Residue replacements in a minibinder against an Activator of Hsp90 ATPase homologue domain protein

The target is the Activator of Hsp90 ATPase homologue 1/2-like C-terminal domain-containing protein.

Target sequence: MKGVRMASGKDLQVSTFGYISRCPVQVYEAIADPRQLERYFATGGVSGRLETGSTVYWDFVDFPGAFPVQVVSATQAEHIELRWGQANELRSVNFEFEPFRNFTRTKLTITEGSWPLTPAGAQEALGSQMGWTGMLSALKAWLEYGVNLRDGFYKQ

Starting binder sequence: MARRFREKPTEEDKKLFEEFKKESKENPEYRELYEEYKDSPGLEEAFYAYLDYFKEKNGGKYSEKLLREIIAEVFRLLFREFRRR

In silico complex, binder last:
Amino acid sequence: MKGVRMASGKDLQVSTFGYISRCPVQVYEAIADPRQLERYFATGGVSGRLETGSTVYWDFVDFPGAFPVQVVSATQAEHIELRWGQANELRSVNFEFEPFRNFTRTKLTITEGSWPLTPAGAQEALGSQMGWTGMLSALKAWLEYGVNLRDGFYKQ
Amino acid sequence: MARRFREKPTEEDKKLFEEFKKESKENPEYRELYEEYKDSPGLEEAFYAYLDYFKEKNGGKYSEKLLREIIAEVFRLLFREFRRR
């Protein structure tokens, strides 16, 4: 019983997906390559490439303060698993890349969890859902149109 | 601003893609799947993306061993897409 929350015993996960009109390698590289990721998402800077076992830092110009991101696994064009968050409350983020339309399209699914099923956990999960869907939109704009959709997006 | 992360294929890159197609077509392990995808514009784009990725991981150098790695990786992805049909 110790270490288990008294809520329903269920944990919250969020999931979002989108189709990008690019092959899986191109979509994967838009995330794994710091020179790309810092152009449309972590615009305050990305410290390095996503490689299995590494730790990289993401910094957002619109939310300053670099975040450490642990790379649990990074399999080219297939899957990326990251962990981040408070030292004793790390959450997993999973990127899944699925090819479509004779290799001309990629379904990218982003999943994060877990939060406790409480008002505070739900609020955090909803914020994360918004953030990852925003990332998907910015990634699509970056790869298909070459623009930084995130520029000014969170600025009053 | 123009997207610059994938430069236009060089003459060498295009020559390497022709070698990729030749080896894929002649390899019994990949031949059937190659015939299914040989006319997809996505195949050529996937090859160049892998070429750039692997060259960066190998200090900008290309080798015959690297071509075989690219072939294996491209076909891993083609197989995933084909099985979903």
């Amino acid at each position: 019983m110790k270490g288990v929350r008294m809520a329903s015993g269920k944990d919250l996960q969020v999931s979002t997906f989108g189709y990008i009109s690019r092959c899986p390698v191109q979509v994967y590289e838009a995330i794994a390559d710091p020179r790309q990721l810092e152009r449309y998402f972590a615009t305050g800077g990305v410290s390095g490439r996503l490689e299995t076992g590494s730790t990289v830092y993401w910094d957002f110009v619109d939310f300053p303060g670099a975040f450490p991101v642990q790379v649990v696994s990074a399999t080219q064009a297939e899957h990326i698993e990251l962990r981040w968050g408070q030292a004793n409350e790390l959450r997993s983020v999973n990127f899944e890349f699925e090819p479509f339309r004779n290799f001309t399209r990629t379904k990218l699914t982003i999943t994060e969890g877990s939060w406790p099923l409480t008002p505070a956990g739900a609020q955090e999960a909803l914020g994360s859902q918004m953030g990852w869907t925003g990332m998907l939109s910015a990634l699509k704009a970056w790869l298909e149109y070459g623009v930084n959709l995130r520029d000014g997006f969170y600025k009053q | 601003m123009a997207r610059r992360f994938r430069e236009k294929p060089t003459e060498e890159d295009k020559k390497l893609f022709e070698e990729f197609k030749k080896e894929s077509k002649e390899n019994p392990e990949y031949r059937e799947l190659y015939e299914e995808y040989k006319d997809s514009p996505g195949l050529e784009e996937a090859f160049y993306a892998y070429l750039d990725y692997f060259k960066e991981k190998n200090g900008g150098k290309y080798s015959e061993k690297l071509l075989r790695e690219i072939i294996a990786e491209v076909f891993r992805l083609l197989f995933r897409e084909f099985r979903r049909r």

All structures and binding outcomes here are computed predictions, with no experimental measurements behind them.

Round 1. Glu73Lys reverses the charge of a binder residue in helix 4 that has no steady target contact. The replacement is expected to raise affinity and enters the parent sequence. Lys73 only grazes target Gln76, while binder Tyr37 gains contact with target Phe103. Lysine may suit this site because target Glu78 is close by.

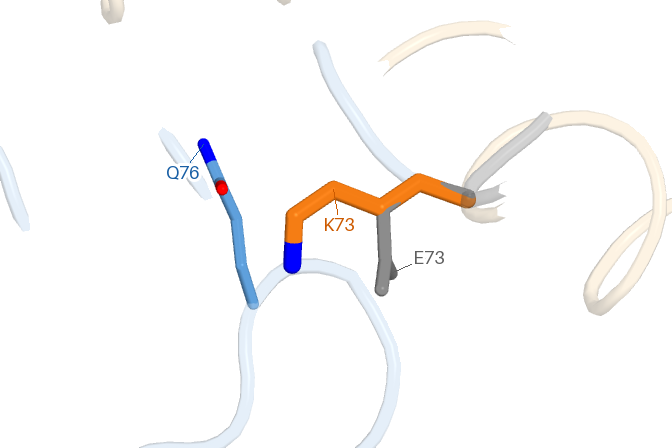
Glu73Lys beside target Gln76, with the old side chain gray, the new one orange and the target blue. These views use one predicted model apiece and draw its polar contacts as dashes; the discussion ignores those that don't recur across predictions.

Round 2. Glu36Lys alters a helix 2 residue that lightly touches target Asn102. Carrying it, the binder is predicted to bind worse than the parent sequence, so Glu36 stays. Lys36 finds no steady partner, and among other shifts, binder Glu81 loses a hydrogen bond to the backbone of target Phe100. A positive charge may be unwelcome near the target loop bearing Arg101.

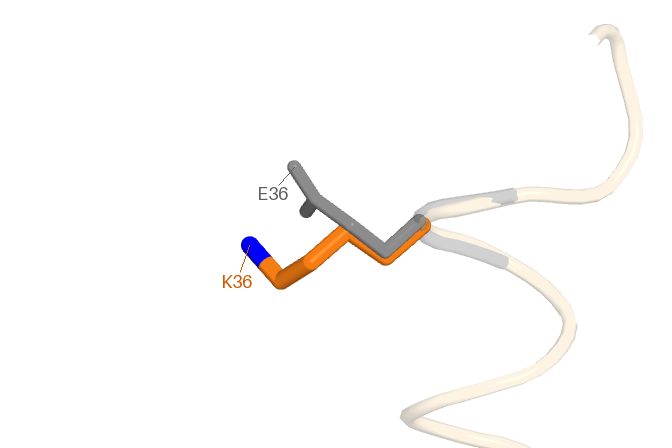
Glu36Lys, with no target residue near enough to draw.

Round 3. Ala49Val enlarges a helix 3 side chain that rests on target Val25. Modelling places it above the parent sequence, and it is carried forward. Val49 keeps that contact and also reaches target Gln26 and Glu29, probably because its two extra carbons fill space against the target helix.

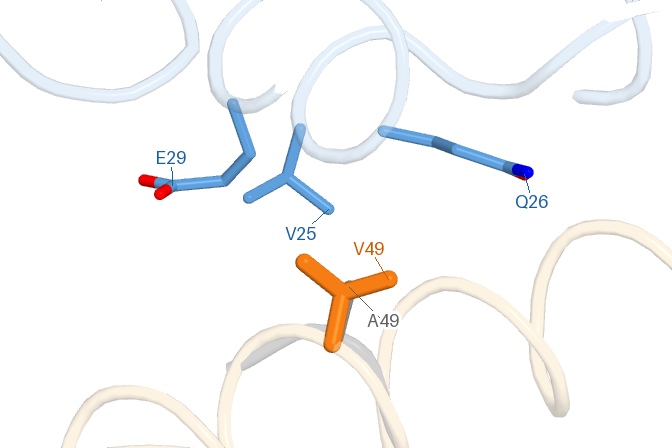
Ala49Val with target Val25, Gln26 and Glu29.

Round 4. Tyr37Leu removes a helix 2 aromatic ring that lies against target Asn102 and Phe103. The variant shows greatly reduced predicted binding and is dropped. Leu37 touches only Asn102, and binder Glu81 loses its hydrogen bond to target Phe100. Leucine may fit poorly beside this loop, although the contacts alone do not establish why the penalty is so large.

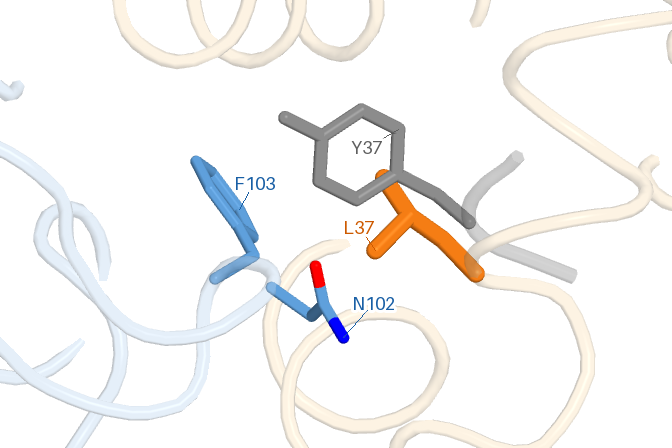
Tyr37Leu with target Asn102 and Phe103.

Round 5. Tyr37Val puts a smaller, branched side chain in place of the same ring on target Asn102 and Phe103. Computed affinity holds about steady, and Tyr37 is retained. Like leucine, valine keeps the Asn102 contact, gives up Phe103 and costs binder Glu81 the same hydrogen bond. Those losses therefore cannot explain the leucine result, which may instead reflect side-chain shape.

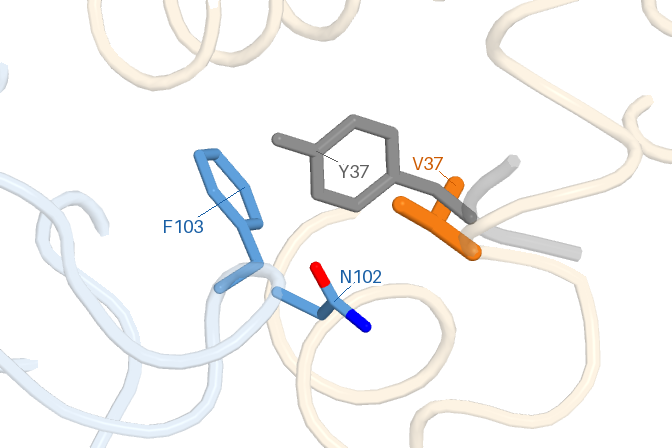
Tyr37Val with target Asn102 and Phe103.

Round 6. Met1Gln+Glu45Asp+Leu77His+Glu81Asp changes four binder residues. Met1 has no steady contact, Glu45 brushes target Cys23 and Gln26, and Leu77 sits against target Ala77 and Phe103. Glu81 hydrogen-bonds to the target backbone from Phe100 to Phe103. The set is expected to lower affinity sharply and is discarded. Gln1 stays free, Asp45 brushes only Gln26, His77 merely skims target Gln76 and Glu78, and Asp81 has no steady contact. Losing both nonpolar packing and backbone bonds is a plausible cause, but the individual effects are not separated here.

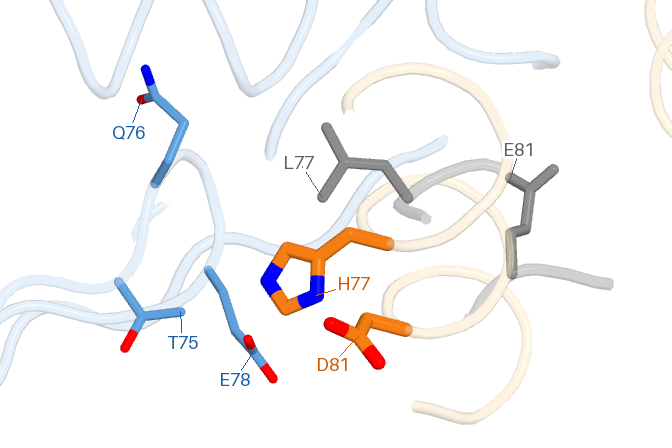
Glu81Asp and Leu77His with target Thr75, Gln76 and Glu78, the old binder superimposed on the new pose.

Round 7. Glu81Asp alone shortens the helix 4 side chain that bonds to the backbone of target Phe100, Arg101, Asn102 and Phe103. With it, the binder is predicted to bind worse than the parent sequence, which keeps Glu81. Asp81 still lies against this stretch, but hydrogen-bonds only to Phe103. Because the charge is unchanged, the likely issue is reach: glutamate's extra methylene lets its carboxylate meet a run of backbone amides.

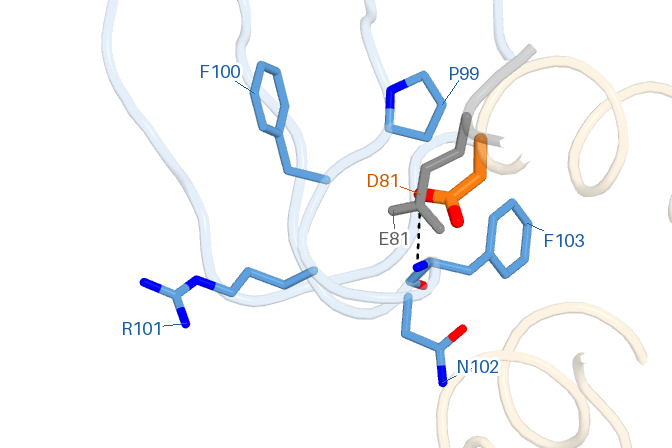
Glu81Asp with target Pro99, Phe100, Arg101, Asn102 and Phe103.

Round 8. Val74Leu lengthens a helix 4 residue with no steady target contact. The prediction puts it above the parent sequence, and it is adopted. Leu74 just reaches target Val25, while binder Ala46, Val49 and Tyr50 lose contact with target Phe103, Gln26 and Gln76, respectively. The contacts do not explain the gain; leucine's greater helix propensity or better packing within the binder may contribute.

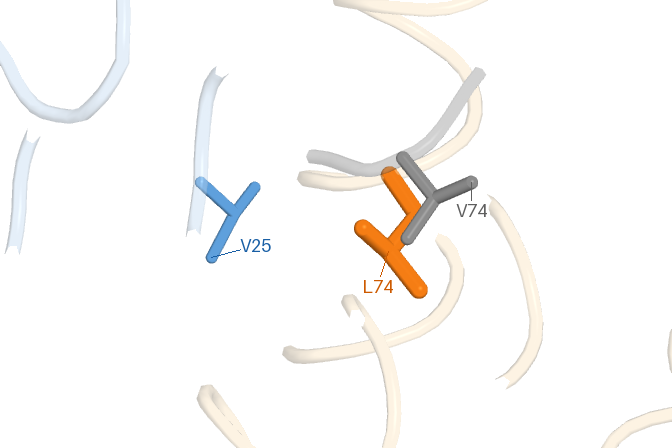
Val74Leu with target Val25.

Round 9. Arg4Met removes a positive charge in the binder's N-terminal loop that sits close to target Arg22. The variant shows essentially unchanged predicted binding and is not kept. Met4 has no steady contact, suggesting that the repulsion between the two arginines costs little.

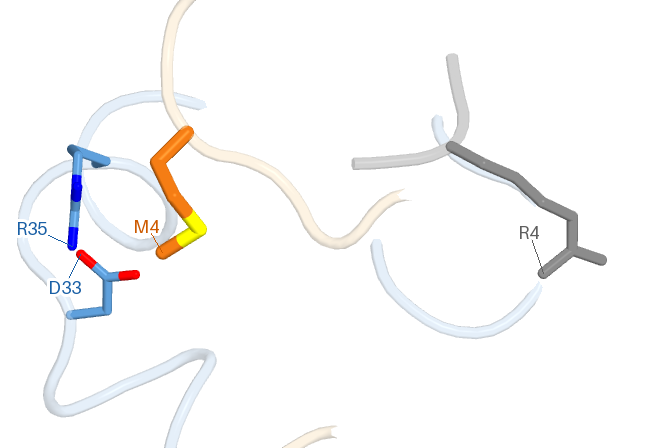
Arg4Met with target Asp33 and Arg35, the old binder superimposed on the new pose.

Round 10. Ala2Ser adds a hydroxyl to a binder loop residue that grazes target Tyr145 and Gly146. Modelled affinity stays about the same, and Ala2 remains. Ser2 makes no lasting contact, so these light touches probably contribute little.

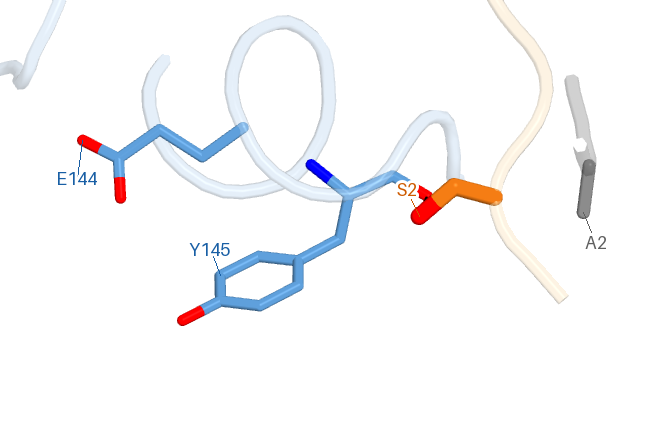
Ala2Ser with target Glu144 and Tyr145.

Round 11. Ala2His+Phe5Asp+Tyr50Ile+Phe54Leu alters the binder's N-terminal loop and helix 3. Phe5 rests on target Arg35, Gln36 and Trp142, and Tyr50 on target Val25. Ala2 grazes target Tyr145 and Gly146, and Phe54 brushes target Gln76. The combination is expected to lower affinity and is set aside. Asp5 forms a salt bridge with target Arg39, Ile50 still meets Val25, and His2 and Leu54 have no steady partners. The salt bridge may not repay the lost aromatic packing, though any of the replacements could share responsibility.

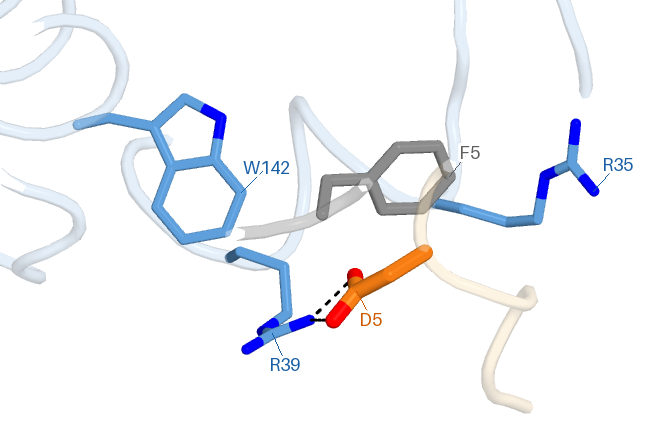
Phe5Asp with target Arg35, Arg39 and Trp142, the old binder superimposed on the new pose.

Round 12. Glu32Lys reverses a charge in helix 2, at a position without steady target contact. Carrying it, the binder is predicted to bind much like the parent sequence, which is left as it is. Lys32 is equally unengaged, which probably explains why either charge is tolerated.

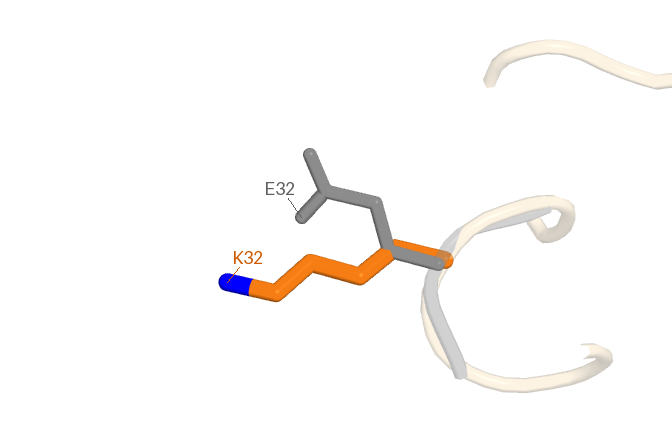
Glu32Lys, with no target residue close enough to show.

Round 13. Tyr50Leu+Phe54His+Arg80Lys+Arg83Ala spans binder helices 3 and 4. Tyr50 contacts target Val25, Phe54 brushes target Gln76, Arg80 forms a salt bridge with target Glu78, and Arg83 has no steady partner. Modelling places the variant above the parent sequence, and all four replacements are carried forward. Leu50 meets both Val25 and Gln76, while His54 and Ala83 make no steady contact. Lys80 hydrogen-bonds to the backbone of target Phe97 and lies against target Pro99. Binder Lys73 now pairs with Glu78 and bonds to the Gln76 backbone. This redistribution of polar contacts may underlie the gain, but no single replacement can be credited.

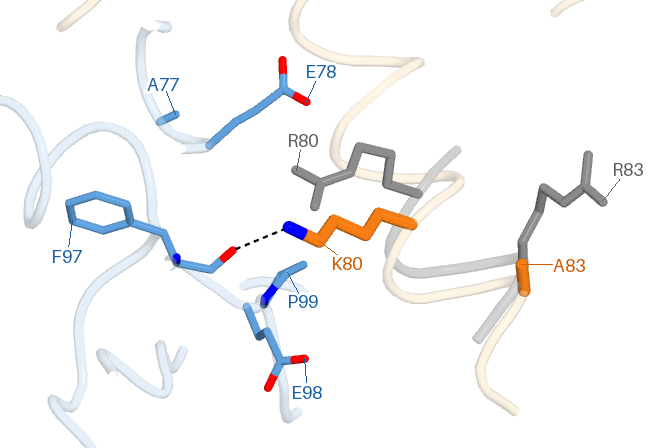
Arg80Lys and Arg83Ala with target Ala77, Glu78, Phe97, Glu98 and Pro99.

Round 14. Ala2Ile+Leu50Asn+Tyr53Lys+Glu56Trp falls mainly on helix 3. Binder Leu50 contacts target Val25 and Gln76, Tyr53 lies against target Arg49 and Gln76, and Glu56 pairs with target Arg35, while Ala2 grazes target Tyr145. The variant shows greatly reduced predicted binding and is rejected. It cannot be placed reliably on the target, so its contacts are unknown. Removing nonpolar packing and a salt bridge together, while putting lysine near Arg49, could plausibly disrupt this face.

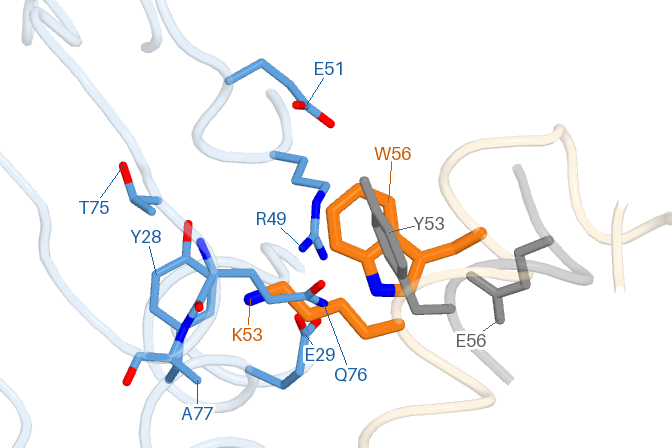
Tyr53Lys and Glu56Trp overlaid on the earlier design's pose, with target residues including Glu29, Arg49 and Gln76.

Round 15. Ala2Ser is applied to the updated parent sequence, where Ala2 lightly touches target Tyr145. Predicted affinity holds roughly steady, and the replacement is not adopted. Ser2 again lacks a stable contact, consistent with a minor role for this position.

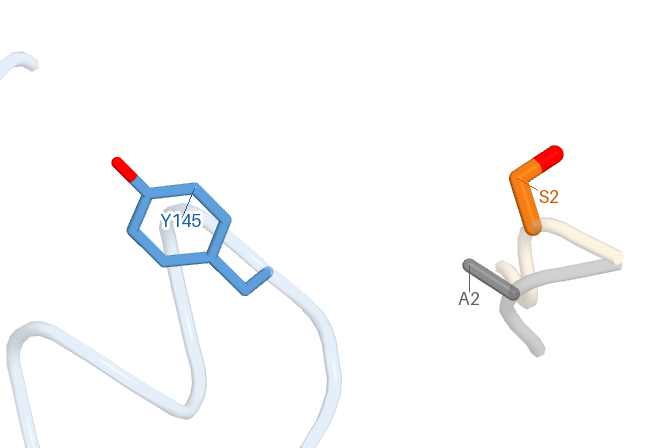
Ala2Ser with target Tyr145.

Round 16. Arg76Lys exchanges a helix 4 residue that lies against target Glu78 and forms a salt bridge with it. The replacement is expected to leave affinity essentially intact, and Arg76 stays. Lys76 preserves both interactions, suggesting that the positive charge matters more than the group carrying it.

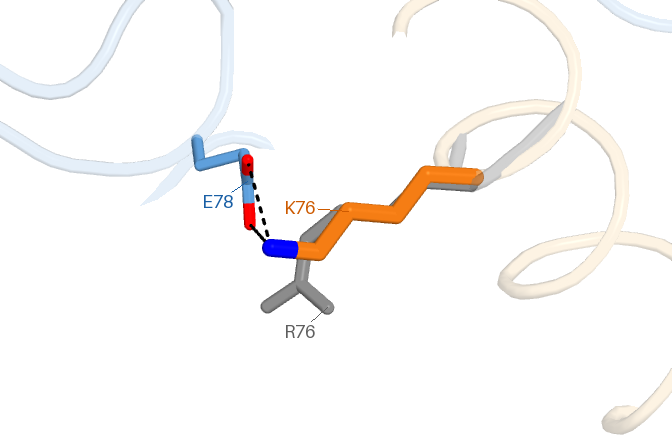
Arg76Lys with target Glu78.

Round 17. Ser24Val changes a helix 1 residue with no steady target contact. With it, the binder is predicted to bind about as well as the parent sequence, which keeps Ser24. Val24 does not engage the target either. Binder Glu81 regains its hydrogen bond to target Phe100, with no evident benefit.

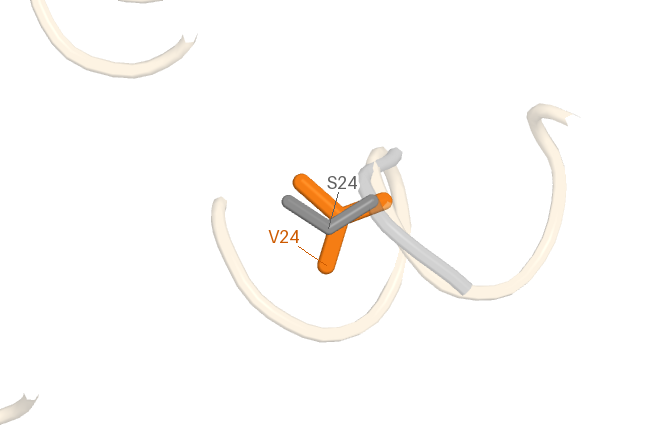
Ser24Val, with no target residue within drawing range.

The best design is that of round 13, which carries Ala49Val+Tyr50Leu+Phe54His+Glu73Lys+Val74Leu+Arg80Lys+Arg83Ala. It is predicted to bind far better than the starting binder, and its interface is modelled with confidence.

Final binder sequence: MARRFREKPTEEDKKLFEEFKKESKENPEYRELYEEYKDSPGLEEAFYVLLDYHKEKNGGKYSEKLLREIIAKLFRLLFKEFARR

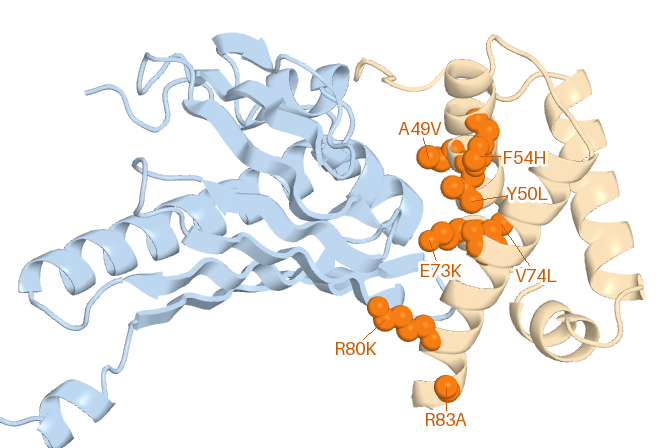
The final complex, with the target pale blue, the binder pale orange and side chains that differ from the start as orange spheres.

The predictions favor a binder whose helix 4 holds the target segment from Pro99 to Phe103. Glutamate at binder position 81 reaches the backbone amides there, while binder Leu77, Leu78 and Tyr37 lie against target Phe103. Positive side chains at binder positions 73 and 76 complement target Glu78, with either arginine or lysine serving at 76, and binder Lys80 reaches the backbone of target Phe97. Leucine is preferred to valine at binder position 74.

On helix 3, the predictions favor medium-sized nonpolar residues, Val49 and Leu50, over target Val25. The best design also keeps binder Tyr53 against target Arg49, Glu56 paired with target Arg35, and the loop residue Phe5 on target Trp142, although positions 5, 50, 53 and 56 are tested only in combinations.

The predictions disfavor aspartate at binder position 81, lysine at 36 and leucine at 37, where valine is tolerated. They also disfavor the combinations that put polar or charged side chains at packing positions 5, 50, 53 or 77. The single replacements tried at binder positions 2, 4, 24 and 32 make little predicted difference.